Researcher: The target is a bacterial ASCH domain-containing protein, with this sequence: MVAYNFQSQFVDAIESGTKSHTVRRISKRRHAREGDRLQLYTGMRTKACRKILDPDPVCLKVQNIVLEVGDESIVAAEIDGTPVNDLAPFASSDGFESLETFHRFWRMFHGVGTFHGKLIAWGAECHE

The starting design is a 94-residue minibinder: NDEEKLEKVVDFFFQQFQGGPTDTVEELVELIKEKLGDDKKLNKLLKKYKKAVDKLEKKGLPDDEELRKFLKDFFSKNFDEYKDVLEKILKKFQ

Modelled complex:
Amino acid sequence: MVAYNFQSQFVDAIESGTKSHTVRRISKRRHAREGDRLQLYTGMRTKACRKILDPDPVCLKVQNIVLEVGDESIVAAEIDGTPVNDLAPFASSDGFESLETFHRFWRMFHGVGTFHGKLIAWGAECHE
Amino acid sequence: NDEEKLEKVVDFFFQQFQGGPTDTVEELVELIKEKLGDDKKLNKLLKKYKKAVDKLEKKGLPDDEELRKFLKDFFSKNFDEYKDVLEKILKKFQ
Repeated sequence: MVAYNFQSQFVDAIESGTKSHTVRRISKRRHAREGDRLQLYTGMRTKACRKILDPDPVCLKVQNIVLEVGDESIVAAEIDGTPVNDLAPFASSDGFESLETFHRFWRMFHGVGTFHGKLIAWGAECHE
Repeated sequence: NDEEKLEKVVDFFFQQFQGGPTDTVEELVELIKEKLGDDKKLNKLLKKYKKAVDKLEKKGLPDDEELRKFLKDFFSKNFDEYKDVLEKILKKFQ
């Protein structure tokens, strides 16, 4: 099992299924692999901690993602080495209202520069 | 001004608790070092911060008010000594 913390703004999209992936920075910690159950939390490090989905969803796919974060915009993106021609649909599926809010989030949390990460996708485990 | 900068520092670190793409204090420390480079003064501040966060979390999970107070207390105490590296953090992430 692997745990991921989400800002409250993403909870509704995760609960409804319109957001079914997350982008996480490559780090020393192990990220999810296909078949892992994902513990998706909001407020994970606070008293407000709760799971967003029950039962825990299953990781269906993990891809490499690169984002070039500029001062004014995300200037380039690749998923598994393939350029993303239009980021707007990706930003929407990642839970952002616009490319501007997507850029502001990435710059605020990751800073200007090249971001290397994992794109981790999940699905609800089907009953039986 | 310094009060405004202190408030922005507190806000930056507060938002890092609110959710990904970093999920732990270790991941945040790694990110800041990656973006700002290896700097002795920065490393000393981040070590103090990690130690303080570890103590906070051992006392139990804070609410948002407790978390903001913790961050304000920590960075108010450390602002003057570490102002130059805190300004670099703000420039890189703001």

How does it sit on the target?

Modeller: All structures and binding effects here are computed predictions, not measurements. The end of the binder's first helix and the following loop lie against target N5, Q7 and R24, with binder P21 resting on target F105, W106, F109 and H110. Acidic binder residues form salt bridges with target R24, R25, R29, R45 and K47. Binder L61 lies along the target loop from R45 to K47, and binder F93 covers target M108 through G111.

Researcher: What's the effect of Q18M on binding?

Modeller: Positive, as predicted. At the end of helix 1, glutamine touches target Q7 and shares a backbone hydrogen bond with it. Methionine instead lies against target T46, while its backbone bonds to target N5. A flexible, nonpolar chain plausibly suits the threonine's methyl group. This variant becomes the parent sequence, on which further swaps are made.

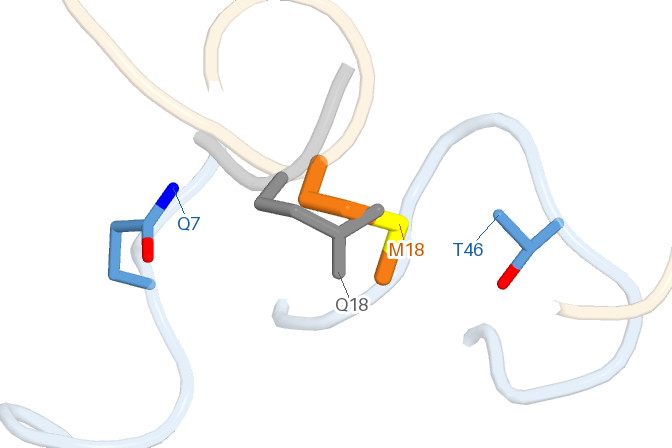
Q18M beside target Q7 and T46, with the old side chain in gray, the new one in orange and target residues in blue. Each close-up shows one of several predicted models, with close polar atoms joined by dashes; the text goes by what most predictions agree on, which may be fewer bonds.

Researcher: In which direction does K35R push binding?

Modeller: Nowhere; predicted binding stays put. Lysine in helix 2 hydrogen-bonds to the backbone of target T114. Arginine keeps that bond, adds one to the backbone of target H110 and touches target G111 and G113. The extra contacts bring no clear benefit, so K35 stays.

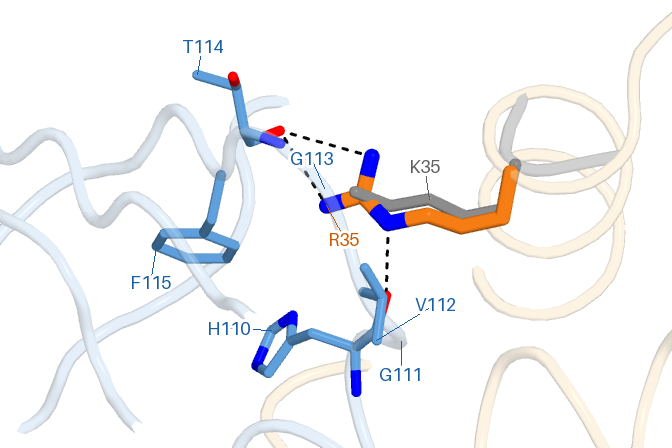
K35R beside the target stretch from H110 to F115.

Researcher: What's the binding verdict on K92Y?

Modeller: Indifferent: no real change is predicted. Lysine in helix 5 rests against target V112, their backbones hydrogen-bonded, whereas tyrosine only grazes target R107, G111 and V112. Binder P21 gains a backbone bond to target R25, which may offset the loss. The parent sequence keeps K92.

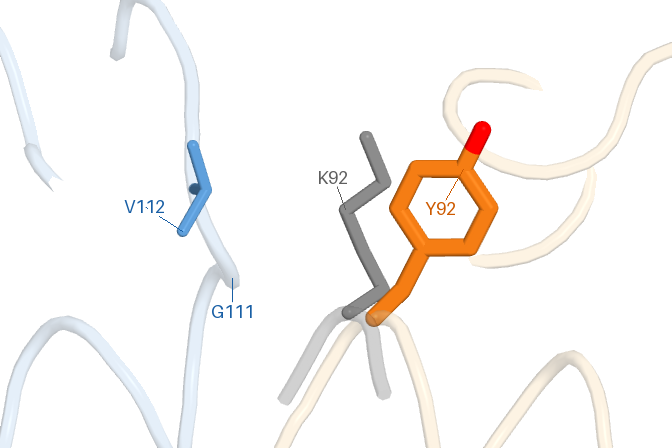
K92Y near target G111 and V112.

Researcher: What effect does Q16R have?

Modeller: Neutral, in the prediction. Both side chains reach from helix 1 to lie against target F109, and the hydrogen bond moves from that residue's backbone to the backbone of target M108. Arginine seems to do much the same job as glutamine, and is not carried forward.

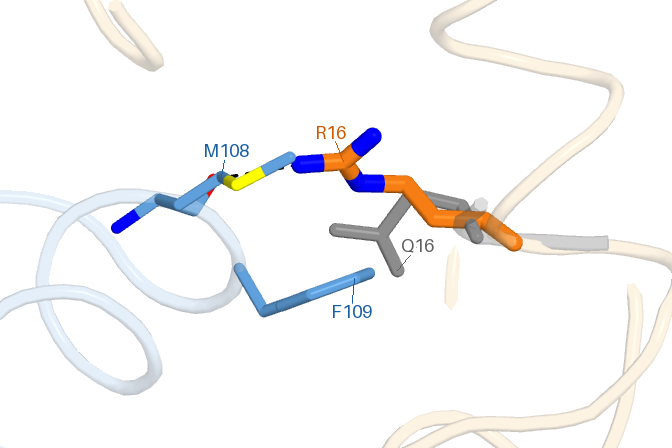
Q16R with target M108 and F109.

Researcher: Which way does P62W move binding?

Modeller: Downward, by the prediction. Both residues make the same backbone hydrogen bond with target K47, so the direct contact doesn't explain it. Proline may hold this binder loop in a useful shape, and elsewhere binder F17 loses touch with target T46. P62 stays.

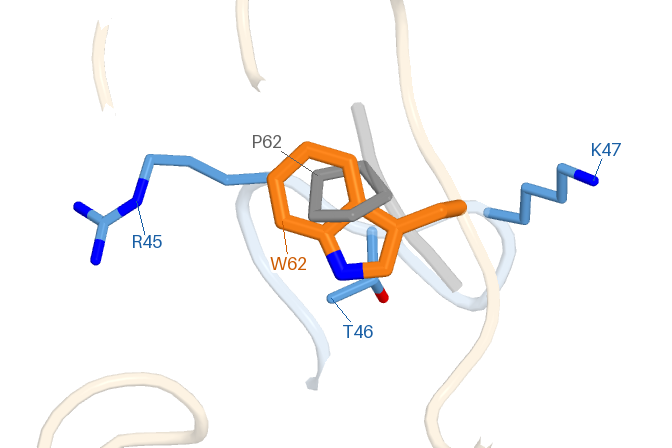
P62W alongside target R45, T46 and K47.

Researcher: What's the verdict on M18A?

Modeller: Unfavorable: weaker predicted binding. Alanine gives up methionine's contact with target T46 and only brushes target N5 and G43. Neighboring binder F17 also loses that threonine. A methyl group is probably too short to span the gap, so the parent sequence retains M18.

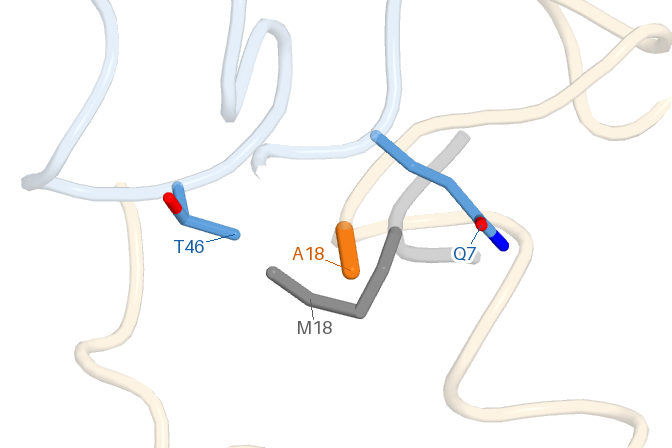
M18A near target Q7 and T46.

Researcher: What's the effect of Q16H?

Modeller: Neutral, as modelled. Histidine reproduces what glutamine does, leaning on target F109 and hydrogen-bonding to its backbone. A polar side chain with enough reach appears sufficient, whether it ends in an amide or a ring. Q16 remains.

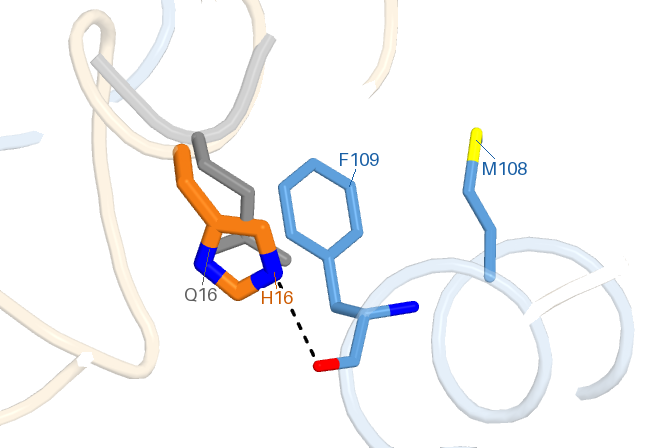
Q16H beside target M108 and F109.

Researcher: In which direction does L61K push binding?

Modeller: Upward, according to the prediction. Lysine keeps leucine's contacts with target R45, T46 and K47 and adds a hydrogen bond to the backbone of target M44. A lysine beside basic residues might look unpromising, but its hydrocarbon stem can stand in for leucine while its amine can reach a backbone carbonyl. No other contacts change, making that bond the likely source of the gain. The parent sequence is now Q18M+L61K.

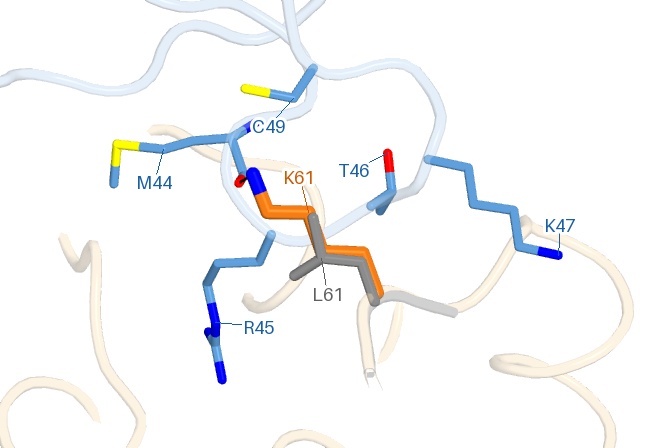
L61K with target M44, R45, T46, K47 and C49.

Researcher: What's the binding verdict on M18Y?

Modeller: Unfavorable: binding is expected to weaken. Tyrosine meets target T46 just as methionine does, so that contact offers no explanation. Perhaps a rigid ring adapts less well to this spot than a flexible chain. M18 is kept.

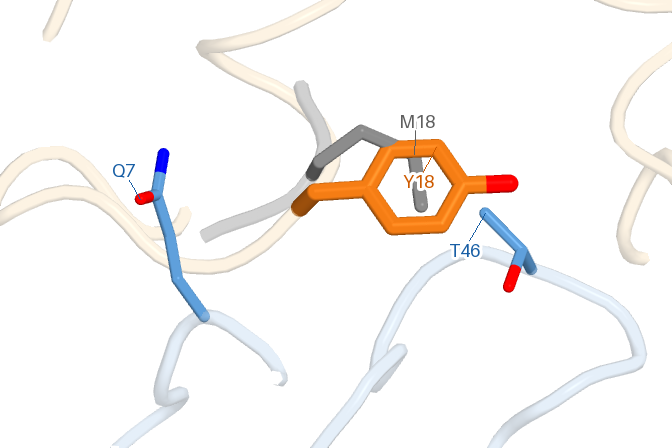
M18Y beside target Q7 and T46.

Researcher: What's the effect of F17L?

Modeller: Positive for predicted binding. Phenylalanine in helix 1 touches target R45 and T46. Leucine keeps the R45 contact, and its backbone hydrogen-bonds to target N5. Nearby, binder P21 trades target H110 for W106 and F115 and gains a backbone bond with target R25. The smaller side chain may let the adjoining loop settle better. The parent sequence becomes Q18M+L61K+F17L.

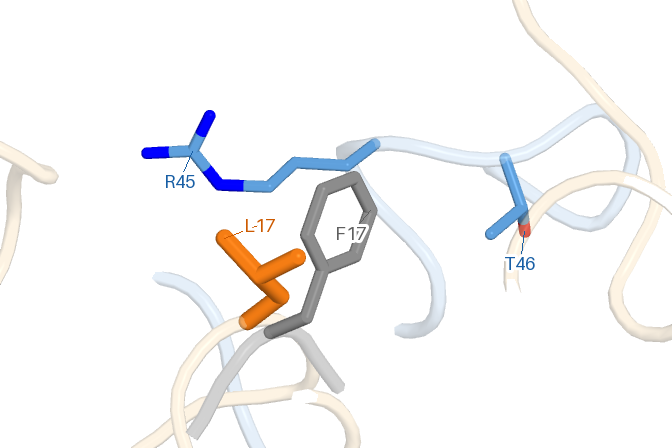
F17L next to target R45 and T46.

Researcher: Which way does G20D push binding?

Modeller: Steeply downward, in the prediction. This loop glycine bonds through its backbone to target R24. Aspartate gains a salt bridge to R24 and a backbone bond with target N5, but sits against target F6, F10 and F105. Burying a charge among aromatic rings is probably costly, and the backbone bonds from binder L17 to target N5 and binder P21 to target R25 disappear. Glycine stays.

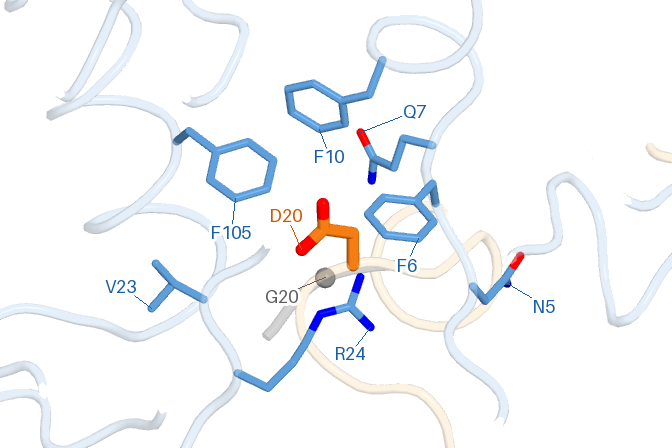
G20D among target N5, F6, Q7, F10, V23, R24 and F105.

Researcher: And the verdict on L31Y?

Modeller: Unfavorable: much weaker predicted binding. Leucine in helix 2 lies against target R25 and H110. Tyrosine does too, and hydrogen-bonds to the side chain and backbone of H110, but binder K35 loses its own bonds to both. The bulkier ring seems to displace an existing partner, so its new bonds may add little. L31 stays.

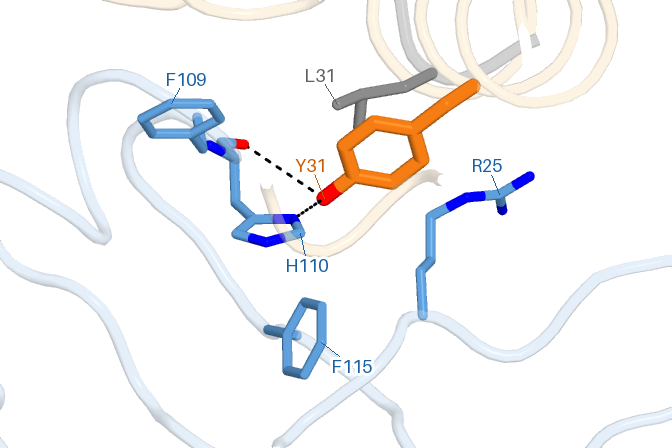
L31Y with target R25, F109, H110 and F115.

Researcher: What effect does D64S have on binding?

Modeller: Strongly negative, as computed. Aspartate in helix 4 only skims target T46, and serine has no lasting target contact, so direct contacts don't account for so large a drop. Binder L17 and P21 lose their backbone bonds to target N5 and R25, suggesting an indirect change in how the binder sits. D64 is retained.

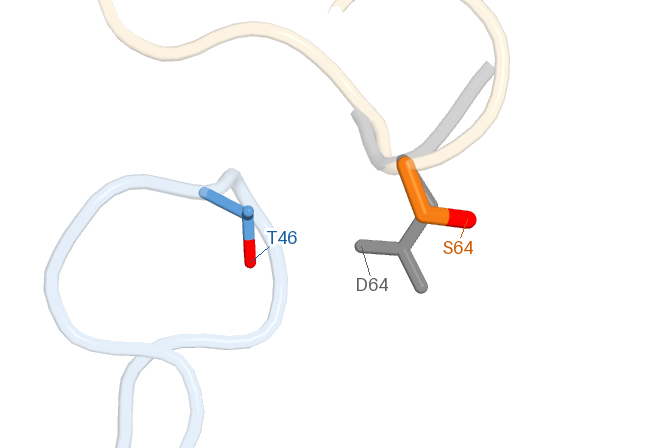
D64S near target T46.

Researcher: In which direction does K61P move binding?

Modeller: Sharply downward, the prediction says. Proline still touches target T46 and K47, but loses target R45 and the hydrogen bond to the backbone of target M44. It has neither lysine's reach nor its amine, and may also distort the binder loop beside P62. The parent sequence keeps K61.

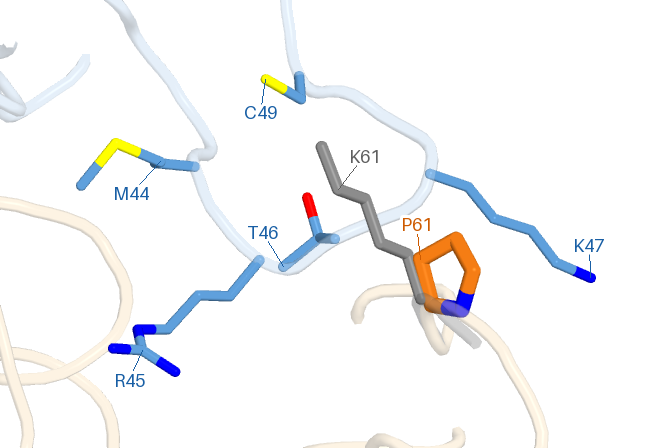
K61P beside target M44 through K47, and C49.

Researcher: What's the binding verdict on L31E?

Modeller: Unfavorable: weaker binding is predicted. Where leucine rests against target R25 and H110, glutamate forms a salt bridge with the first and a hydrogen bond with the second. Those look attractive, but they may not repay the cost of stripping water from a carboxylate. Leucine stays.

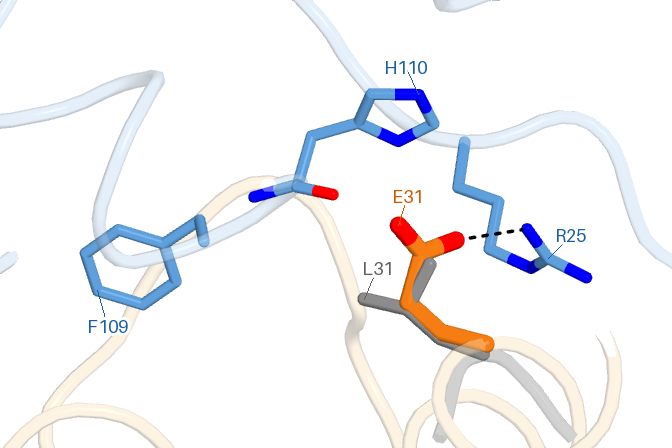
L31E next to target R25, F109 and H110.

Researcher: What's the effect of Q15D?

Modeller: Negative, by a large predicted margin. Aspartate in helix 1 still touches target M108 and F109, but the backbone bond that glutamine makes to target Q7 is lost, as is binder G19's bond to Q7. A short, charged side chain probably suits these nonpolar neighbors poorly. Q15 remains.

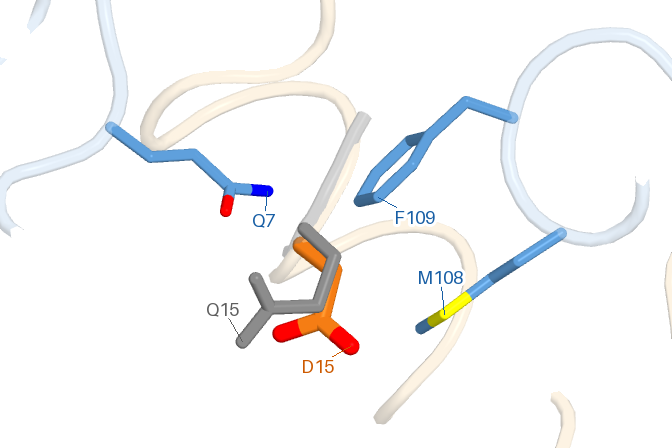
Q15D with target Q7, M108 and F109.

Researcher: Which way does Q16S push binding?

Modeller: Far downward, as modelled. Glutamine in the current parent sequence lies against target F109 and bonds to the backbone of target M108. Serine loses the bond and hardly reaches F109. Since arginine and histidine are tolerated here, being polar seems insufficient without length. Glutamine is kept.

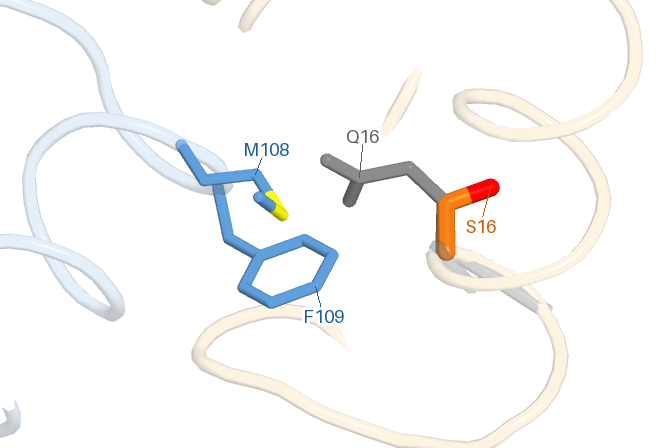
Q16S near target M108 and F109.

Researcher: What's the verdict on K61Y?

Modeller: Unfavorable: binding is expected to be much weaker. Tyrosine keeps contact with target R45 and T46 but loses target K47 and lysine's bond to the backbone of target M44. A new salt bridge from binder E66 to target K47 doesn't make up for it. The stiff ring probably cannot follow this target loop as lysine does, and K61 stays.

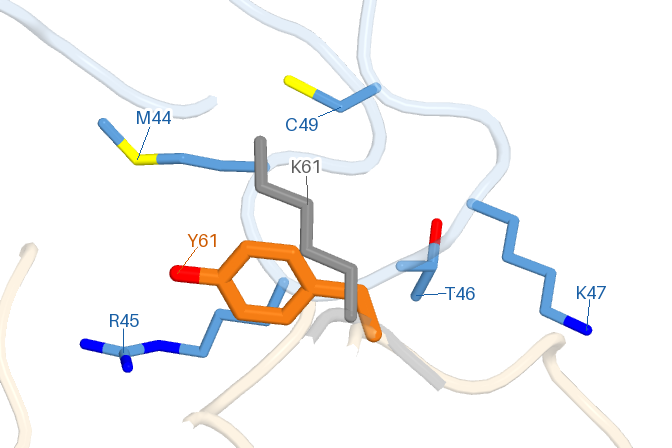
K61Y alongside target M44, R45, T46, K47 and C49.

Researcher: What effect does F12D have?

Modeller: Strongly negative, in the prediction. Phenylalanine only brushes target M108, and aspartate makes no persistent target contact. Yet further along helix 1, binder Q15 loses target Q7 and F109, and binder L17 loses its bond to target N5. F12 may support the helix that presents those residues, a job for which aspartate is poorly suited. The swap is not kept.

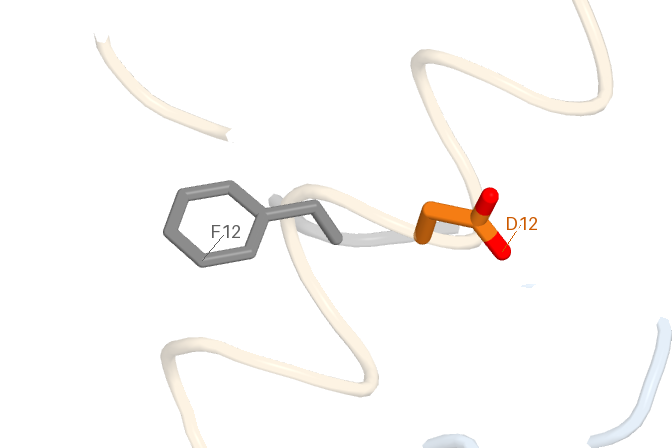
F12D, with the old binder laid onto the new pose and no target residue close enough to be drawn.

Researcher: Which design comes out best overall?

Modeller: F17L+Q18M+L61K, which is predicted to bind far better than the starting design and has a confidently modelled interface. Its sequence is: NDEEKLEKVVDFFFQQLMGGPTDTVEELVELIKEKLGDDKKLNKLLKKYKKAVDKLEKKGKPDDEELRKFLKDFFSKNFDEYKDVLEKILKKFQ

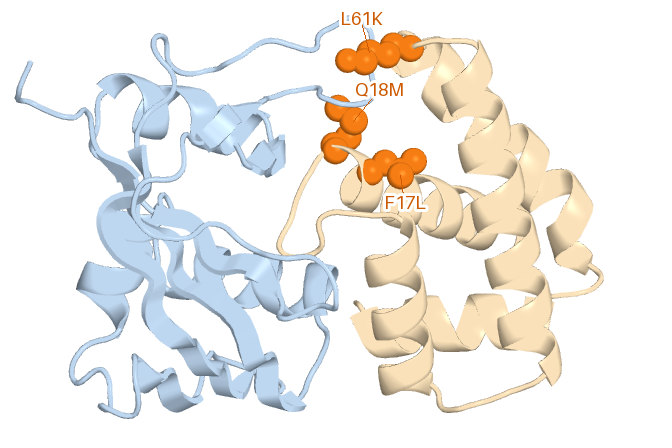
The whole final complex, with the target in pale blue, the binder in pale orange and the side chains changed by F17L+Q18M+L61K as orange spheres.

Researcher: So what does this target want from a binder?

Modeller: The predictions favor a helix end and loop that offer backbone hydrogen bonds to target N5, Q7, R24 and R25. On the binder, that means leucine over phenylalanine at 17, flexible methionine at 18 and glycine at 20, with P21 against the target's aromatic patch. Facing target M108 and F109, they favor glutamine at binder position 15 and a polar side chain with reach at 16.

Against target R25 and H110, they favor leucine at binder position 31, with lysine or arginine at 35. Along target M44 to K47, they favor binder K61, which both lies on the loop and bonds to its backbone, followed by P62. Binder D23, E34 and E57 pair with target R24, R25 and R45, and binder F93 covers target F109 to G111, though no variant tests these or P21.

The predictions argue against acidic residues at binder positions 12, 15, 20 and 31, very short side chains at 16 and 18, large aromatic rings at 18, 31, 61 and 62, and proline at 61. They also favor keeping binder F12 and D64, even though both scarcely meet the target.